User: The target is small ribosomal subunit protein eS24 from Euryarchaeota.

Target sequence: MEITITSQTENVLLNRKEIGFSITFTGATPSRKMVHAKLAAMLSAPKDQLVIGSLHNRFGLTEITGDARVYTSAEYLKKIEPEYIRKRGMAGEEEGNADAQDAPSGDAAEAS

Starting minibinder: SAQFERDIAQFSPRTQRILRQFRAVARELRRRGPEDERKFMELIMEIMGKVLRLTGDPRVLAVMRAVVAAQ

Modelled complex:
């Protein structure tokens, strides 16, 4: 899979970079987890500071377009991004994150 | 809105861009940010401080207050 950064905009008000990207691939459609890991490596960003927003599959093509946000800290990401976006957009549950391991629906959000 | 665009028309293009981003940020935070009004206001006031520092023009404050009130 090949990821191309199509735009990169600094949002100084939210302490984040807003990333536009496209993916070209052969064979099976890449998972969000695979995309998150590769983007984190490409951007040299910690996985807990990167969230994937939208992924749009191009009908009849092996191309996906998407957006991502890279925060200056994991704490600021949690302040801005709602929990459902963090769960879907970070795929961070496998990295030994205690919050991801214990994620019964809603209970962890109650304490935070 | 037409009122917002009139309010910002007298600022530099750079300041107008920052104020448009502030409005988008305020809308996003109201829609998807903290439900607790105190936490929302703490975050918004922090961001308003950043806008004041970035623009260097205290007259942006009235515009930002109007934007927040409209959310």
């Amino acid at each position: 899979m090949e990821i191309t950064i199509t735009s990169q905009t600094e949002n100084v008000l939210l302490n984040r970079k807003e990333i536009g990207f496209s993916i070209t691939f052969t064979g099976a459609t890449p998972s969000r987890k695979m995309v998150h890991a590769k983007l984190a490596a490409m951007l040299s960003a910690p996985k807990d500071q990167l969230v994937i927003g939208s992924l749009h599959n191009r009908f009849g093509l092996t191309e996906i377009t998407g957006d991502a946000r890279v925060y200056t800290s994991a704490e600021y990401l949690k302040k801005i991004e709602p929990e459902y976006i963090r769960k879907r957009g970070m795929a961070g549950e496998e990295e030994g994150n205690a919050d991801a391991q214990d994620a019964p629906s809603g209970d962890a959000a109650e304490a935070s | 809105s037409a009122q917002f665009e009139r309010d910002i028309a007298q600022f530099s293009p750079r300041t107008q861009r920052i104020l448009r981003q502030f409005r988008a940020v305020a809308r996003e935070l109201r829609r998807r940010g903290p439900e607790d009004e105190r936490k929302f206001m703490e975050l918004i006031m922090e961001i308003m401080g950043k806008v004041l520092r970035l623009t260097g023009d205290p007259r942006v404050l009235a515009v930002m207050r109007a934007v927040v009130a409209a959310q």

Advisor: All structures and binding outcomes here are computational estimates, and none has been measured.

User: What happens with tyrosine in place of the binder's Glu46, which forms a salt bridge with target Lys79?

Advisor: The predicted effect is negative. Tyr46, on helix 3, rests against target Tyr76, but that contact apparently cannot make up for the lost charge pair. Glu46 stays.

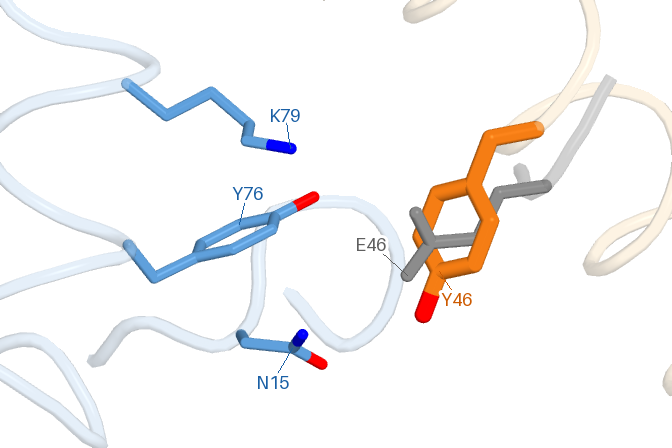
Tyrosine (orange) in place of Glu46 (gray), with target Asn15, Tyr76 and Lys79 in blue. Here and below, any dashes link polar atoms that lie close in one sampled model; the text counts only contacts that most of the models share.

User: On helix 2, Glu28 pairs with target Arg16. What about valine in place of Glu28?

Advisor: This variant is less likely to bind than the starting design, by the model. Val28 makes no consistent target contact, probably because a short, nonpolar side chain has little to offer the arginine's charge.

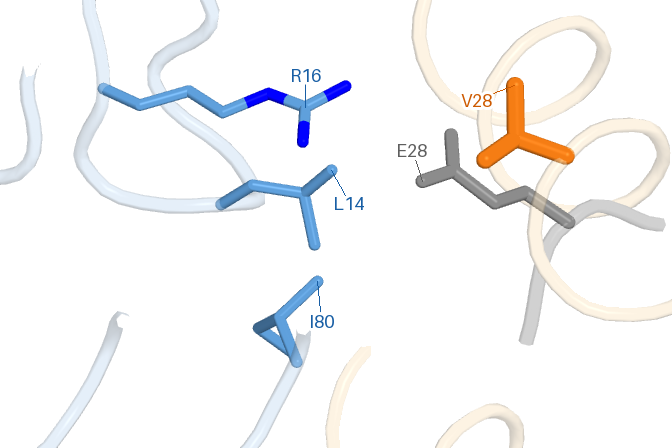
Valine in place of Glu28, with target Leu14, Arg16 and Ile80.

User: And arginine in place of Glu28, reversing the binder's charge in that salt bridge?

Advisor: The modelled interface deteriorates sharply. The binder cannot be placed reliably, so its contacts are unknown, though repulsion from target Arg16 is a plausible cause. The starting design remains the best so far.

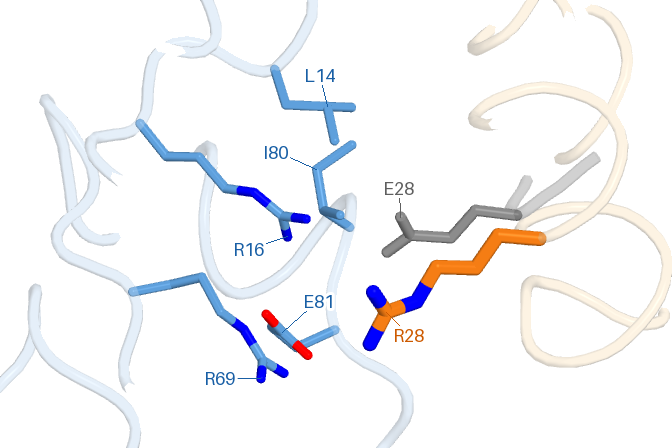
Arginine in place of Glu28, with target Leu14, Arg16, Arg69, Ile80 and Glu81.

User: Leu43 on helix 3 lies against target Lys79 and Ile80. How does valine in place of Leu43 fare?

Advisor: It is predicted to be neutral. The smaller side chain still meets Lys79 but no longer reaches Ile80, which suggests that this particular contact is dispensable. Leucine is retained.

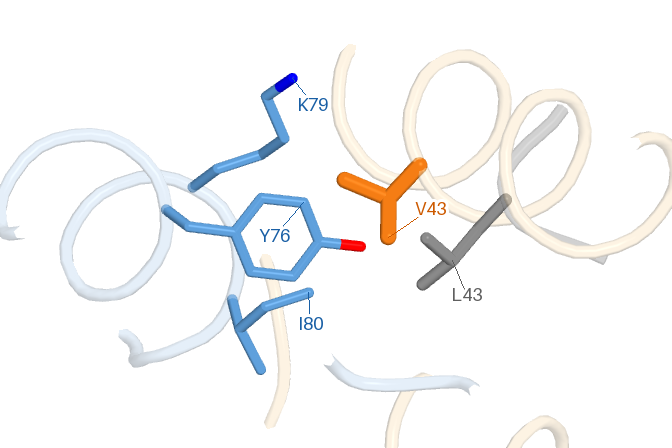
Valine in place of Leu43, with target Tyr76, Lys79 and Ile80.

User: Gly33, in a binder loop, has no consistent contact with the target. What does tyrosine in place of Gly33 do?

Advisor: It is predicted to boost binding. Tyr33 hydrogen-bonds to the backbone of target Ile80 and leans on Pro82. Binder Arg32 also gains contact with Pro82 and a salt bridge to target Glu81, while coming close to the like-charged target Arg16. Aromatic rings pack well against proline, so the tyrosine may anchor this loop. This becomes the best design so far.

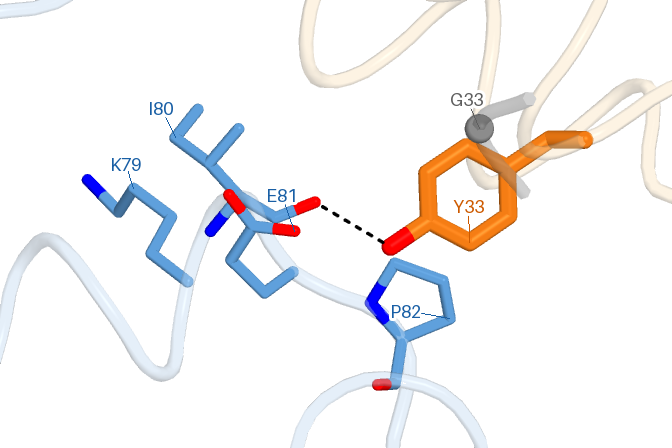
Tyrosine in place of Gly33, with the earlier binder overlaid on the new pose beside target Lys79, Ile80, Glu81 and Pro82.

User: In that design, Gln21 on helix 2 touches target Asn11 and Leu13 and hydrogen-bonds to the backbone of Glu10. What about tyrosine in place of Gln21?

Advisor: The mutation is predicted to be strongly deleterious. Tyr21 keeps only the Asn11 contact. A rigid, bulky ring probably cannot reproduce the way glutamine both reaches the backbone and lies against Leu13.

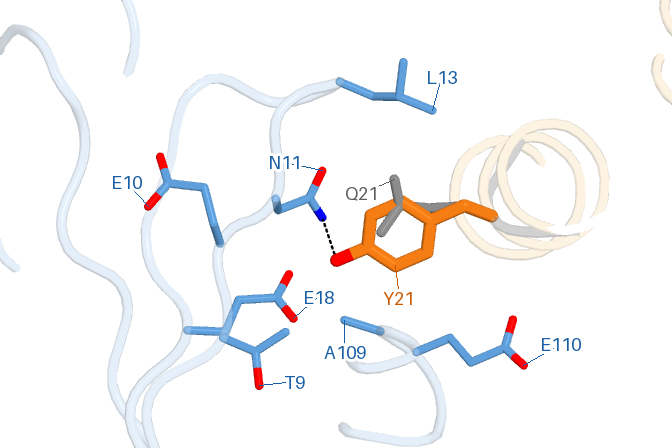
Tyrosine in place of Gln21, with the earlier binder overlaid on the new pose and target residues including Glu10, Asn11 and Leu13.

User: Binder Glu28 now sits near target Glu18 as well as pairing with Arg16. What follows from methionine in place of Glu28?

Advisor: By the model, this variant is far less likely to bind. Met28 touches target Leu14, and binder Tyr33 gains a hydrogen bond to the backbone of target Lys79. However, the salt bridge is gone, binder Gln21 loses target Asn11, and binder Glu46 loses a hydrogen bond to target Tyr76. Taken with valine and arginine, this points to a need for negative charge at position 28.

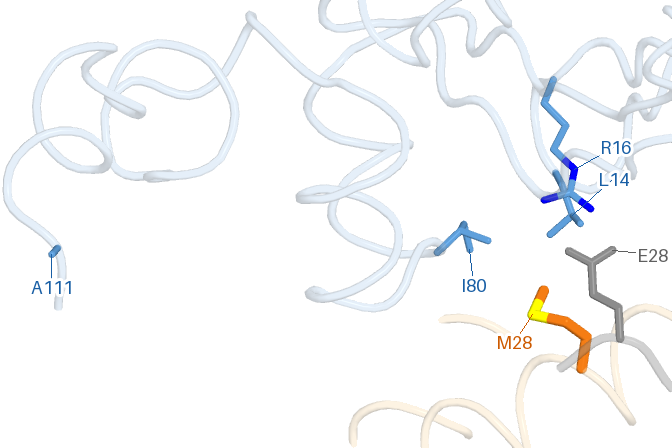
Methionine in place of Glu28, with target residues including Leu14, Arg16 and Ile80.

User: What about aspartate in place of Glu46, which bonds to both Tyr76 and Lys79 of the target?

Advisor: The modelled interface is about as good as before. Asp46 keeps the Lys79 salt bridge without the Tyr76 hydrogen bond, so charge seems to matter more than reach here. The best design so far keeps glutamate.

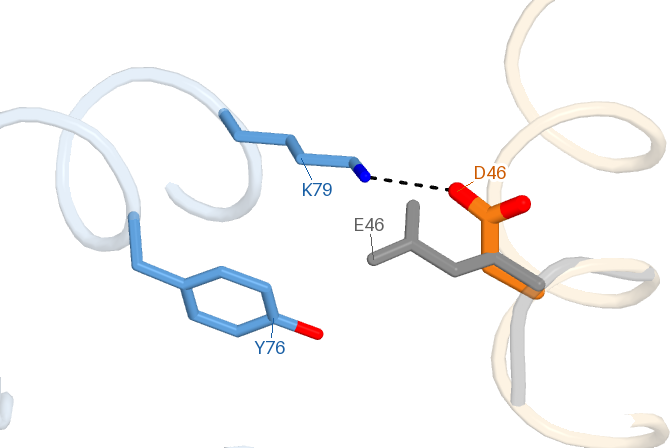
Aspartate in place of Glu46, with target Tyr76 and Lys79.

User: Ile47 on helix 3 sits against target Leu13. Does leucine in place of Ile47 matter?

Advisor: It is predicted to diminish binding. Leu47 touches both Leu13 and Leu14, while binder Glu46 loses its bond to target Tyr76 and binder Arg32 is no longer near target Arg16. These contacts do not readily explain the result, since aspartate at position 46 gives up the same bond at no clear cost.

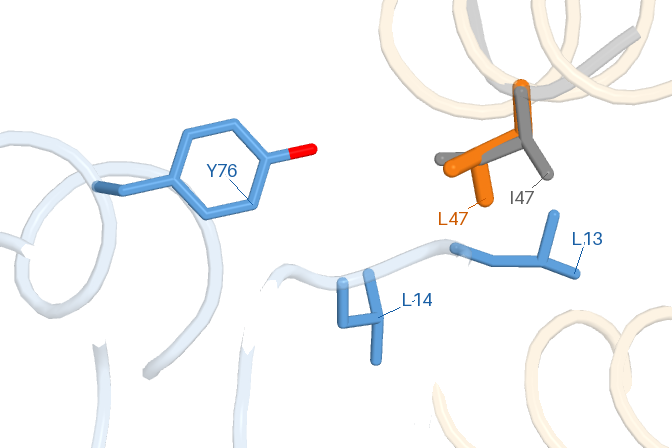
Leucine in place of Ile47, with target Leu13, Leu14 and Tyr76.

User: Val25 on helix 2 contacts target Leu13 and Leu14. What happens with aspartate in place of Val25?

Advisor: The modelled interface improves. Asp25 gives up Leu13, keeps Leu14 and forms a hydrogen bond with target Asn11. That bond between carboxylate and amide presumably outweighs the nearby negative charge of target Glu18. Asp25 joins Tyr33 in the best design so far.

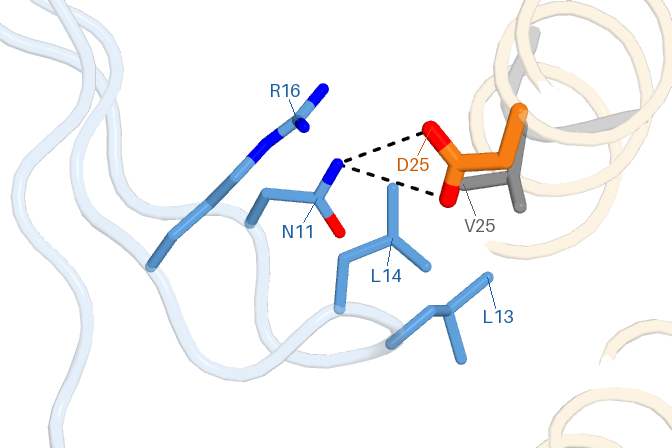
Aspartate in place of Val25, with target Asn11, Leu13, Leu14 and Arg16.

User: And glycine in place of Asp25, the residue now bonded to target Asn11, touching Leu14 and close to Glu18?

Advisor: Here the predicted effect is negative. Gly25 has no lasting contact with the target, although binder Gln21 regains its hydrogen bond to the backbone of target Glu10. Losing the side chain's contacts likely costs more than relieving the repulsion saves, and glycine may also loosen the helix.

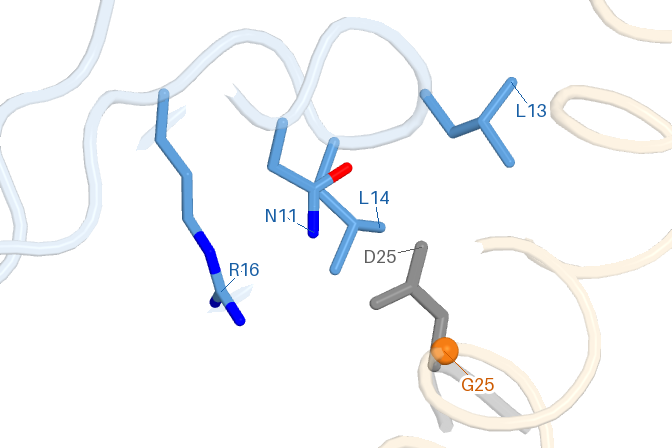
Glycine in place of Asp25, with target Asn11, Leu13, Leu14 and Arg16.

User: Lys39 on helix 3 hydrogen-bonds to the backbone of target Lys79. How about leucine in place of Lys39?

Advisor: That is predicted to be deleterious. Leu39 does not engage the target consistently, probably because its side chain cannot donate a hydrogen bond. Lysine stays.

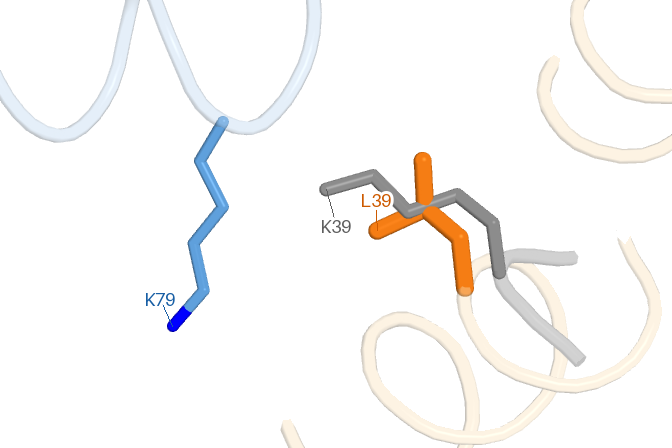
Leucine in place of Lys39, with target Lys79.

User: Arg32 on helix 2 pairs with target Glu81 and touches Pro82, with the target's Arg16 and Arg69 close by. What does threonine in place of Arg32 do?

Advisor: The predicted effect is negligible. Thr32 keeps only the Pro82 contact, so the lost salt bridge and the relief from two positive neighbours may roughly cancel. The mutation is not carried forward.

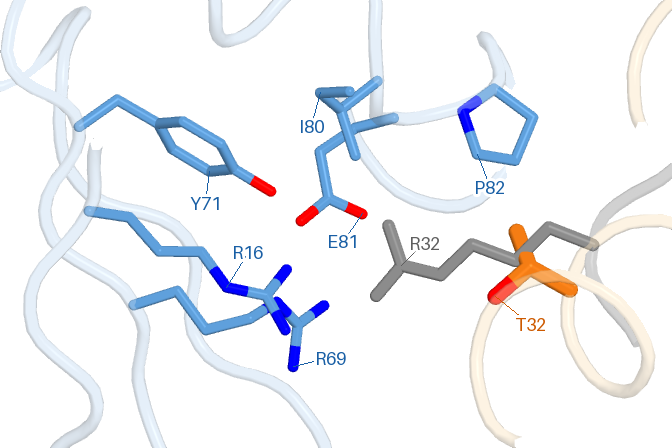
Threonine in place of Arg32, with target residues including Arg16, Arg69, Glu81 and Pro82.

User: What about aspartate in place of Glu28, which still pairs with target Arg16 near Glu18?

Advisor: This variant is about as likely to bind, by the model. Asp28 holds the salt bridge and is no longer near Glu18, and binder Lys50 gains a hydrogen bond to the backbone of target Val12. Preserving the charge appears sufficient in this setting. Glu28 remains in the best design so far.

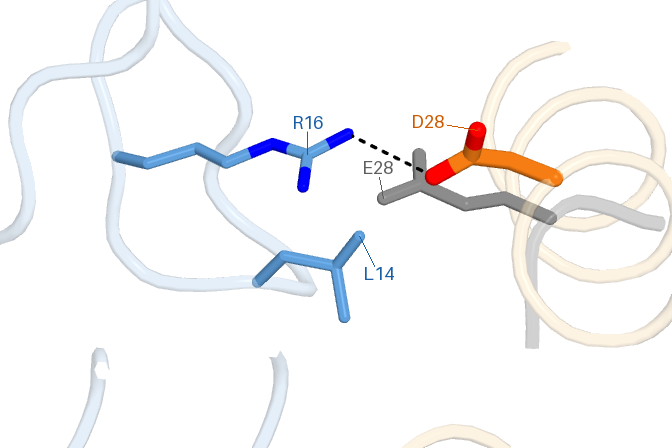
Aspartate in place of Glu28, with target Leu14 and Arg16.

User: Returning to the arginine that contacts target Glu81 and Pro82 near Arg16 and Arg69, what about tryptophan in place of Arg32?

Advisor: The mutation is predicted to be beneficial. Trp32 spreads across target Arg69, Ile80, Glu81, Pro82 and Ile85, and binder Glu28 is no longer close to target Glu18. Threonine also removes the positive charge but brings no gain, so the broad packing of the indole ring is the likelier explanation. This is now the best design so far.

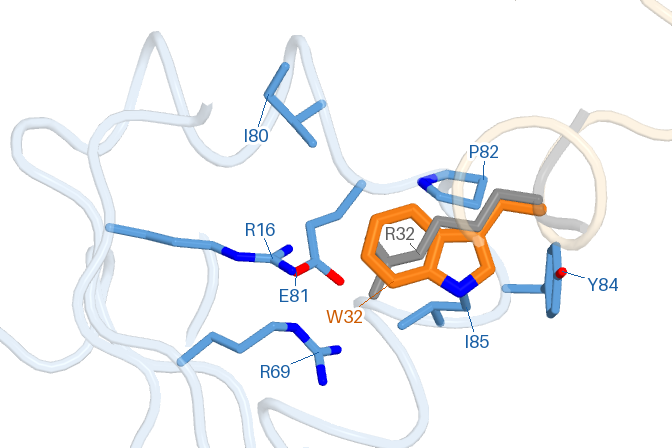
Tryptophan in place of Arg32, with target residues including Arg69, Ile80, Glu81, Pro82 and Ile85.

User: With Trp32 present, how does aspartate fare in place of Glu28, the partner of target Arg16?

Advisor: The modelled interface deteriorates, so glutamate stays. Asp28 still forms the salt bridge, and the contacts leave the decline unexplained. Since the same mutation is neutral alongside Arg32, tolerance for the shorter side chain seems to depend on its neighbours.

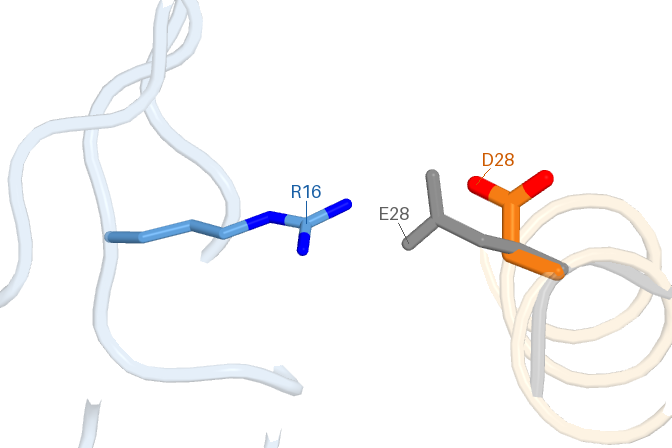
Aspartate in place of Glu28, with the earlier binder overlaid on the new pose beside target Arg16.

User: Which variant ranks highest overall?

Advisor: The one with aspartate in place of Val25, tryptophan in place of Arg32 and tyrosine in place of Gly33. By the model, it is far more likely to bind than the starting design, and its interface is predicted with confidence.

Its sequence: SAQFERDIAQFSPRTQRILRQFRADARELRRWYPEDERKFMELIMEIMGKVLRLTGDPRVLAVMRAVVAAQ

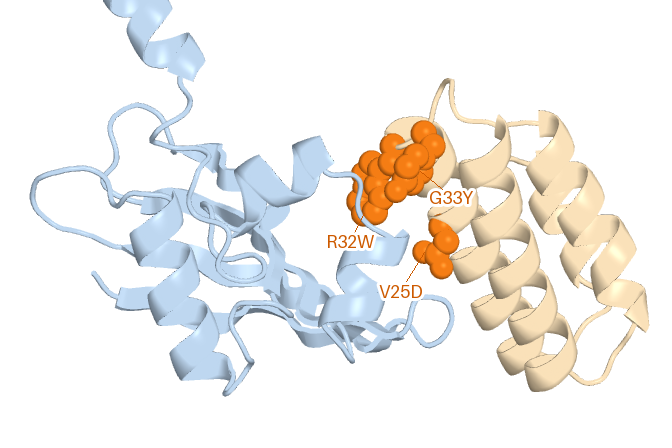
The whole final complex, with the target in pale blue, the binder in pale orange and the side chains that differ from the start as orange spheres.

User: What does this target want from a binder?

Advisor: The predictions favor covering two patches. Around target Ile80 and Pro82, they prefer aromatic residues: tryptophan at binder position 32 for broad packing, and tyrosine at 33 for packing and a backbone hydrogen bond. At the other patch, binder Gln21, Ile47, Lys50 and Val51 surround target Leu13, though positions 50 and 51 are untested. Beside them, position 25 does best with an aspartate that bonds to target Asn11.

The predictions also favor acidic side chains at binder positions 28 and 46, facing target Arg16 and Lys79, with glutamate the safer choice at 28. Position 39 suits a hydrogen-bond donor such as lysine, while 43 accepts leucine or valine. The changes to avoid are a nonpolar or positive residue at 28, tyrosine at 21 or 46, glycine at 25, and leucine at 39 or 47.